Reshaping a minibinder against a nuclear transport factor 2 family protein

The target is a nuclear transport factor 2 family protein from Thalassotalea: MQTILTPNVDDIAIKQRLFSFANYADNREFSLLGEIFSEQVRLDYTSTFGGEVQNLSRQQLIDQWAEFLPGFELTWHHLSKVRVTINEDRASAEADIIASHFLGSHFWQLCGRYHFKLHRNSANPHWQIYELTLHFDSEQGDRQAIIEAHKSGL

The starting design is a 67-residue minibinder: MLDPDDFLELYRMIERRPKRFDRLLRRFARRGGNEEVIERFREIFEENFKEFYNFAREAEEYYRRRA

The binder's two helices lie across a site with a helical part, including target Ile12, Phe19 and Asn23, and a stretch of strands, including target Leu74, Trp76, His78, Phe102 and Phe107. All structures and outcomes here are predictions from a structural model, plausible but unverified by experiment. Each step alters the best design so far, and its swaps are kept only if the prediction improves.

The first step changes glutamate 51 to alanine and phenylalanine 55 to leucine, in the binder's second helix. Predicted affinity rises, and both swaps are kept. Position 51 trades contact with target Ser80 for Phe19, while Leu55 meets the same target residues as the old ring: Ile12, Lys15, Gln16 and Phe19. Compact nonpolar side chains may fit better around Phe19, though either swap could be responsible.

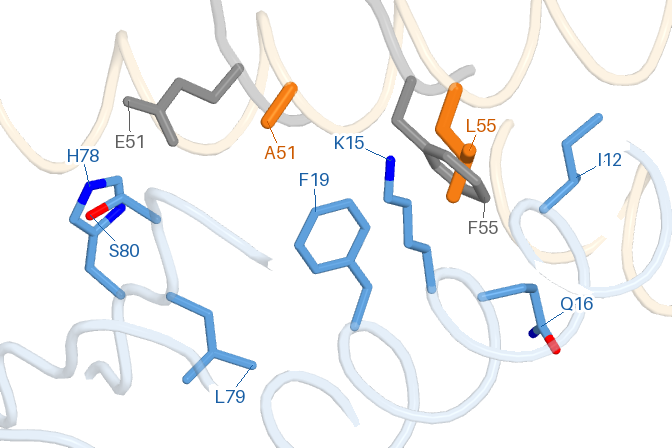
Phenylalanine 55 to leucine and glutamate 51 to alanine, with old side chains gray, new ones orange and target residues, including Phe19 and Ser80, blue. These views use one predicted model apiece and draw its polar contacts as dashes; a bond that most other predictions lack is treated as absent in the text.

Next come arginine 16 to glutamine in the first helix and glutamate 61 to arginine in the second. Predicted affinity falls sharply. Neither position holds a steady contact before or after, and binder Arg17 even gains bonds to target Asn23 and Asp26, so the contacts leave the drop unexplained.

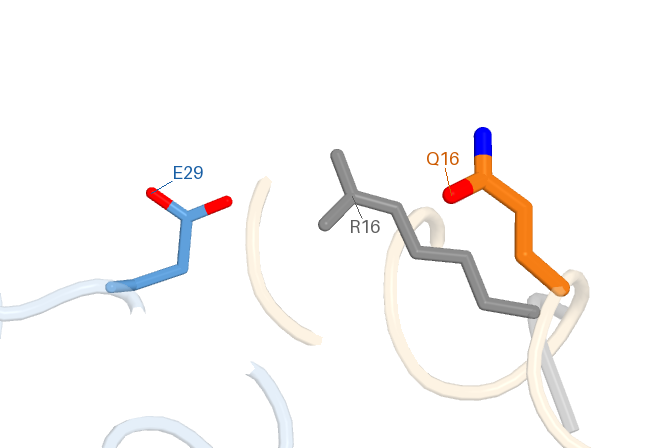
Arginine 16 to glutamine, near target Glu29.

The third step combines arginine 16 to glutamine with phenylalanine 41 to histidine and glutamate 58 to glutamine. Predicted binding is improved, and all three carry forward. In the second helix, His41 gives up target Leu74 and Trp76 but hydrogen bonds to Ser100 and Gln109 while resting against Phe102 and Phe107. A polar ring plausibly suits this mixed surface. Binder Gln58 stays on target Ile12 and removes a negative charge near target Asp11, which may also help.

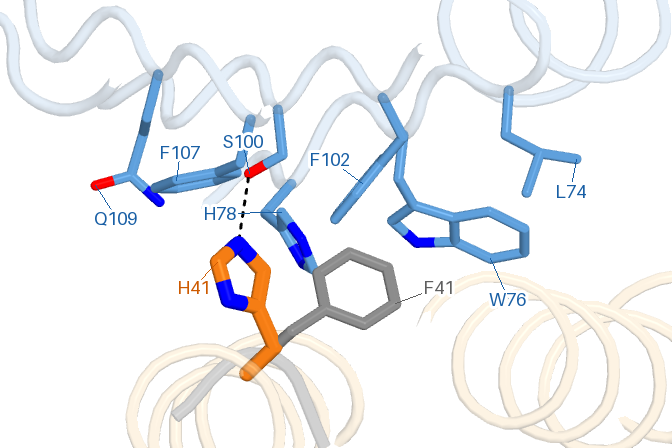
Phenylalanine 41 to histidine, among target Ser100, Phe102, Phe107 and Gln109.

Swapping methionine 1 to proline leaves predicted binding essentially unchanged, so methionine stays. Both residues only graze target Val9 from the binder's opening loop, which suggests that little depends on this side chain.

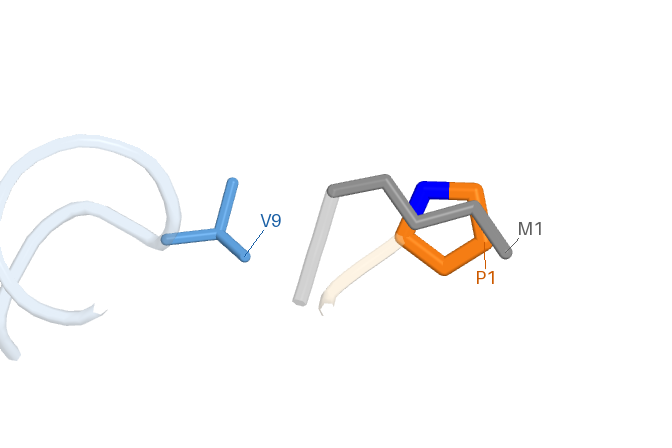
Methionine 1 to proline, beside target Val9.

With phenylalanine 28 to leucine, late in the first helix, predicted affinity falls. The ring lies against target Phe102, Ser105 and Phe107. Leucine keeps the aromatic partners but loses Ser105, and binder Val37 and His41 lose contact with target Phe107 and Phe102, respectively. A broad, flat side chain seems to hold this cluster together better.

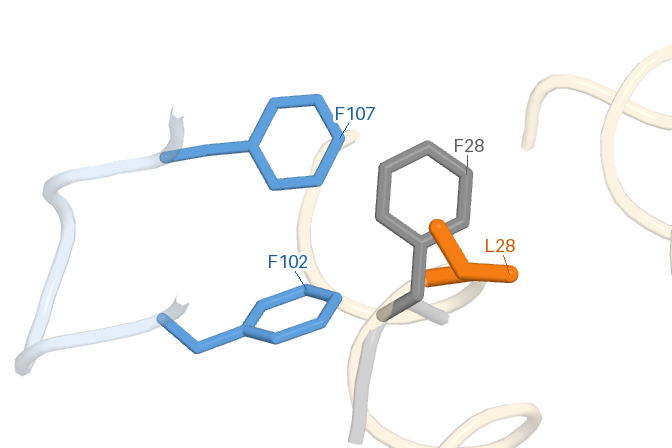
Phenylalanine 28 to leucine by target Phe102 and Phe107, with the old binder superimposed on the new pose.

The next swap is isoleucine 44 to valine, in the second helix, and predicted binding is reduced. Isoleucine touches target His78 and Ile98, whereas valine, one carbon smaller, reaches only His78. Binder Asn48 also loses a hydrogen bond to target Ser80. Valine probably leaves this spot underfilled.

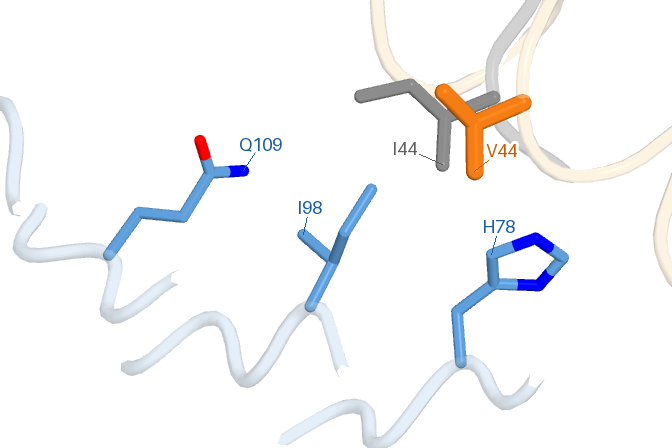
Isoleucine 44 to valine, facing target His78 and Ile98.

Changing phenylalanine 21 to tryptophan lowers predicted affinity. This first-helix position shifts from target Trp76 and His78 to Leu74 and Trp76. Farther along the helix, binder Asp6 parts from target Gln16 and binder Glu9 from target Tyr24, so the larger ring may be nudging the helix out of place.

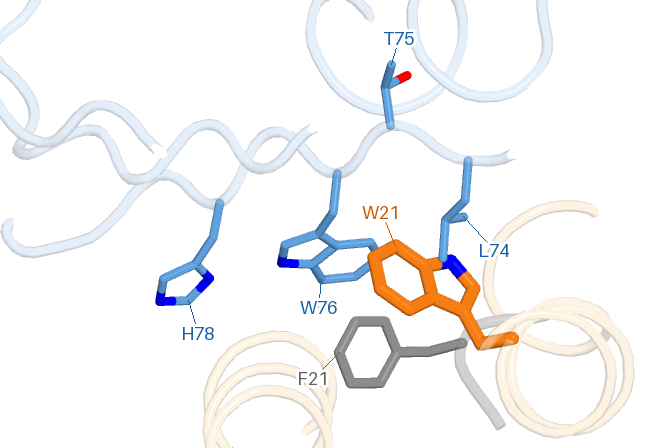
Phenylalanine 21 to tryptophan, with target Leu74, Trp76 and His78.

The eighth step brings together leucine 10 to phenylalanine, glycine 32 to alanine and asparagine 48 to serine. Predicted binding is greatly reduced. Position 10 still touches target Gln16, loop position 32 loses its faint contact with target Ser105, and position 48 exchanges hydrogen bonds to target Ser80 for ones to Trp76 and His78. Added bulk, a less flexible loop or the shorter polar side chain could each contribute.

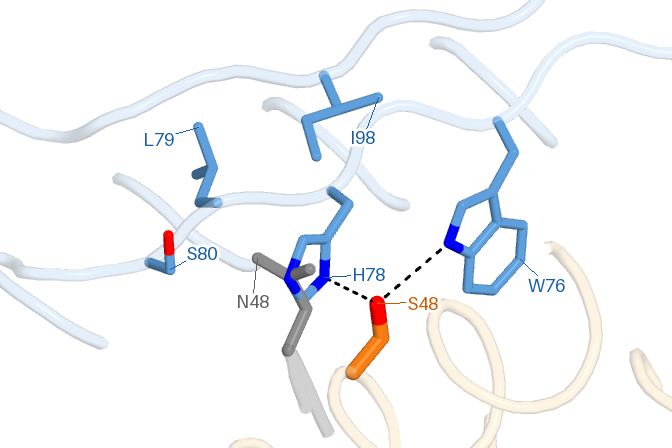
Asparagine 48 to serine, near target Trp76, His78 and Ser80.

After aspartate 3 to phenylalanine and phenylalanine 28 to tryptophan, predicted affinity holds about level, and neither is kept. Binder Phe3 settles against target Pro125 and His126. Trp28 retains target Phe102 and hydrogen bonds to the Gly104 backbone, but leaves Ser105 and Phe107. Another aromatic may be acceptable here, or the two swaps may offset each other.

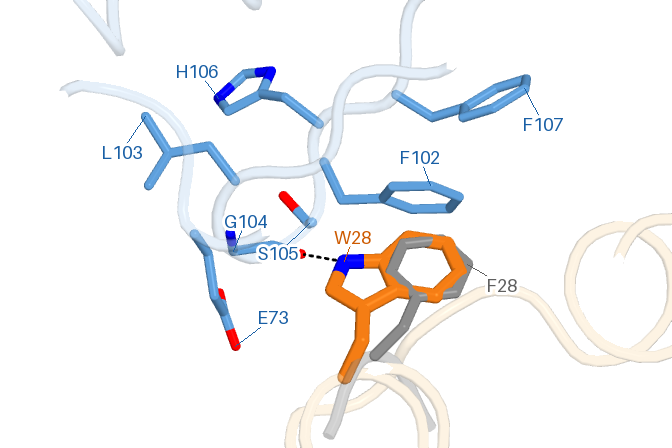
Phenylalanine 28 to tryptophan, with target Phe102, Gly104 and Phe107.

The tenth step changes arginine 20 to leucine, in the first helix. Predicted affinity rises, making this the best design so far. Arginine hydrogen bonds to target Asn27 and touches Trp76; leucine gives up Asn27 and lies against Asp26, Leu74 and Trp76. Covering the nonpolar Leu74 and Trp76 appears to be worth more than the lost bond. Nearby, binder Gln16 gains hydrogen bonds to target Asn23 and Glu29, which may add to the benefit.

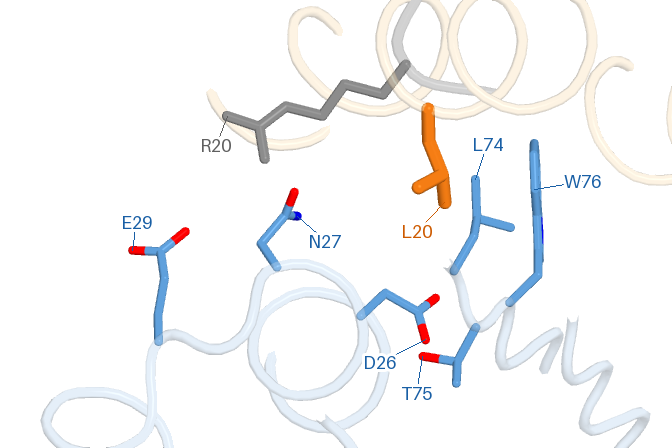
Arginine 20 to leucine, among target Asp26, Asn27, Leu74 and Trp76.

One helical turn away, the swap of arginine 17 to lysine makes predicted affinity fall steeply. Lysine preserves the hydrogen bond to target Asn23 and the salt bridge with Asp26, but loses contact with Trp76. Binder Glu9 and Arg12 also lose their bonds to target Tyr24 and Glu29. Charge alone seems insufficient: arginine's flat guanidinium group can serve polar partners while lying against a ring, which lysine's small tip does less well.

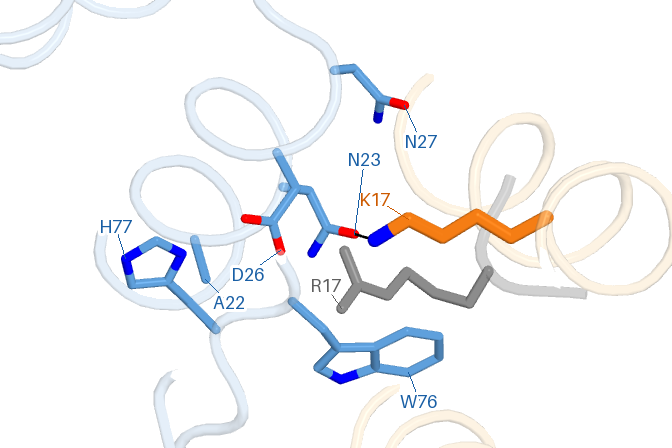
Arginine 17 to lysine, with target Asn23, Asp26 and Trp76.

Valine 37 to methionine, early in the second helix, reduces predicted binding. Valine nestles against target Phe102 and Phe107, while methionine finds no lasting contact, and binder Phe28 loses target Ser105 and Phe107. The longer chain probably cannot fit the space that valine fills.

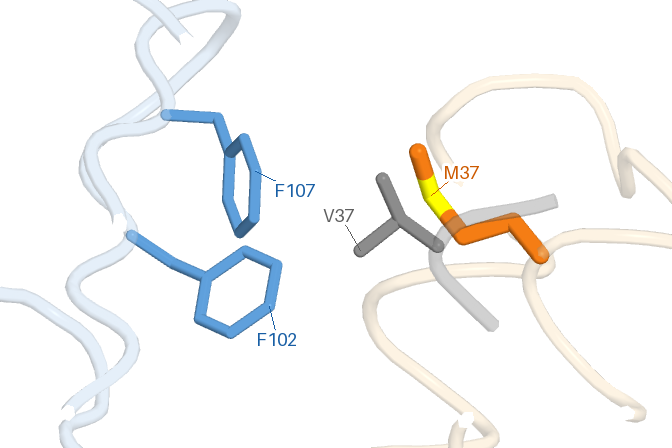
Valine 37 to methionine, beside target Phe102 and Phe107.

The following step pairs aspartate 3 to asparagine with phenylalanine 45 to isoleucine. Predicted affinity falls a long way. Asn3 still touches target His126 but no longer hydrogen bonds to it, and Ile45 still touches target Trp76. Binder Arg12 and Gln16 lose their polar links to the target as well. The missing charge at 3 or the missing ring at 45 might unsettle the fit, but their effects cannot be separated.

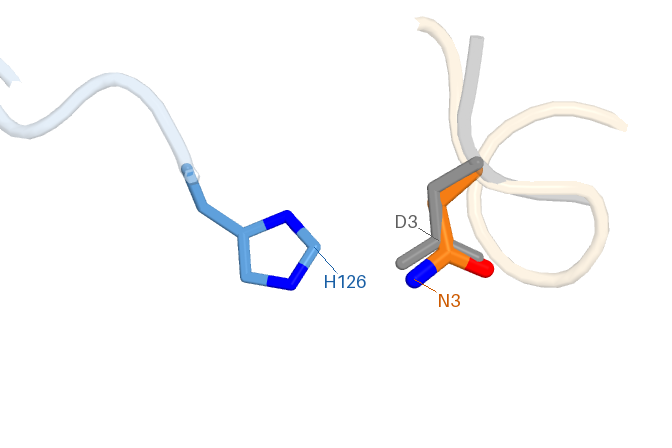
Aspartate 3 to asparagine, next to target His126.

Then come aspartate 6 to tyrosine, arginine 17 to alanine and arginine 65 to aspartate. Predicted binding is strongly reduced. Binder Tyr6 contacts target Gln16, Arg17 and His126, but forfeits aspartate's salt bridge with that arginine. Binder Ala17 loses target Asn23, Asp26 and Trp76 altogether, and position 65 has no steady contact either way. Given the lysine result, removing the binder's Arg17 is a likely contributor.

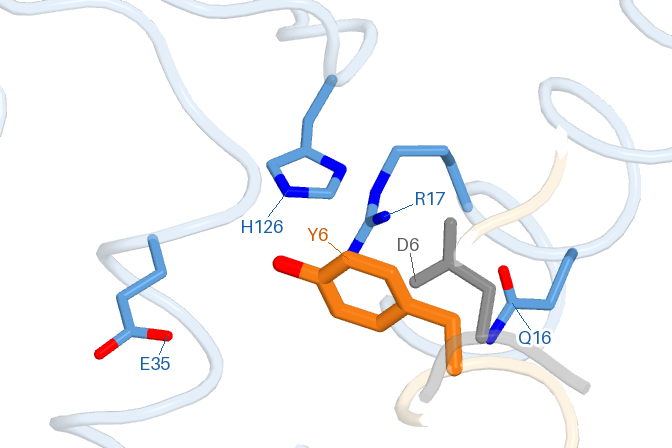
Aspartate 6 to tyrosine, near target Gln16, Arg17 and His126.

With isoleucine 44 to leucine and glutamate 61 to arginine, predicted affinity falls. In the best design so far, Ile44 now rests on target Trp76 and His78; leucine shifts to His78 and Ile98. Leaving Trp76 may be costly, although Arg61, which makes no steady contact, was also part of the drop in the second step.

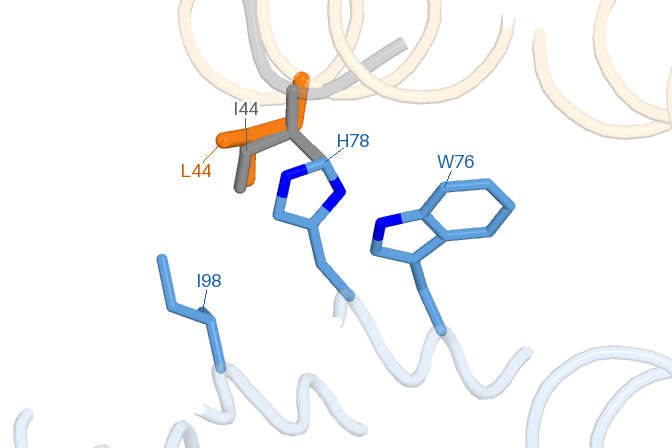
Isoleucine 44 to leucine, with target Trp76, His78 and Ile98.

Isoleucine 44 to leucine is next paired with leucine 10 to valine, and predicted binding is reduced. Val10 keeps the contact with target Gln16. Leu44 again trades target Trp76 for Ile98, and although its backbone hydrogen bonds to target His78, binder Asn48 loses its bonds to Trp76 and His78. The two steps suggest that isoleucine's shape fits better, though leucine is not tested alone.

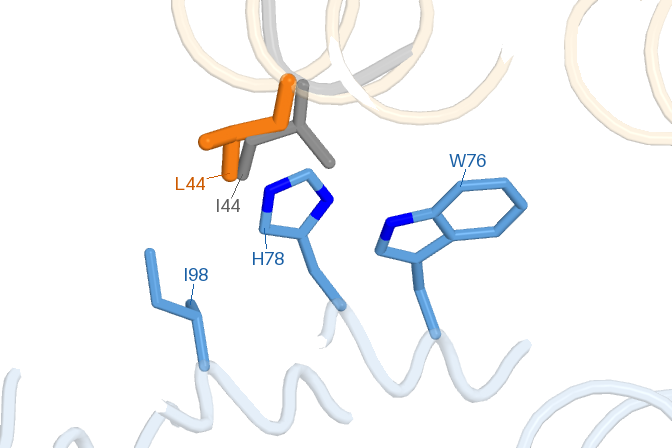
Isoleucine 44 to leucine in this pairing, beside target Trp76, His78 and Ile98.

Swapping arginine 31 to glutamate, at the end of the first helix, lowers predicted affinity. Both residues touch target Gly104, but only arginine forms a salt bridge with target Glu73. Binder Arg27 picks up a bridge to Glu73, apparently without making up for the reversed charge.

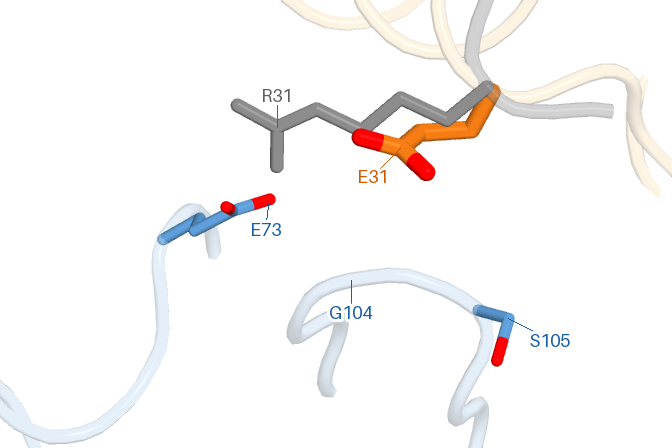
Arginine 31 to glutamate, near target Glu73 and Gly104.

The best design overall is the one from the tenth step: MLDPDDFLELYRMIEQRPKLFDRLLRRFARRGGNEEVIERHREIFEENFKAFYNLARQAEEYYRRRA

It carries Gln16, Leu20, His41, Ala51, Leu55 and Gln58, and its predicted binding is much improved over the start, with a confidently modelled interface.

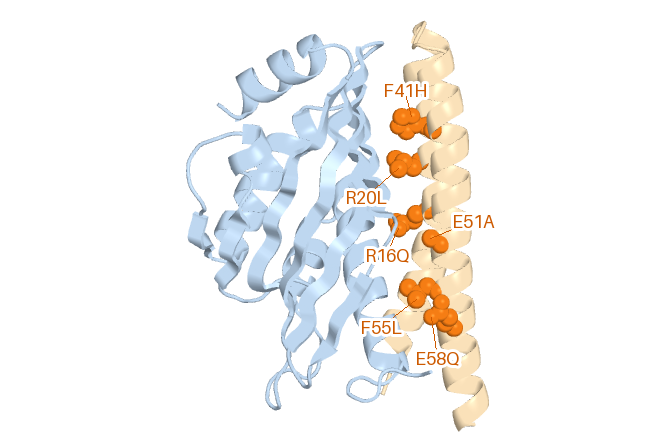
The final complex, with the target pale blue, the binder pale orange and side chains that differ from the start as orange spheres.

The predictions favor a binder that surrounds target Trp76. That means arginine at 17, which also bonds to target Asn23 and Asp26, leucine at 20, phenylalanine at 21, isoleucine at 44 and, less certainly, phenylalanine at 45. Against target Phe102 and Phe107, they favor an aromatic ring at 28 and a compact valine at 37, with a positive charge at 31 for target Glu73.

Other preferences rest on grouped swaps: histidine at 41 by target Ser100, alanine at 51 and leucine at 55 around target Phe19, and neutral glutamines at 16 and 58. The predictions argue against extra size at 21 or 37, smaller side chains at 28 or 44, a negative charge at 31, and replacing the binder's Arg17, even with lysine.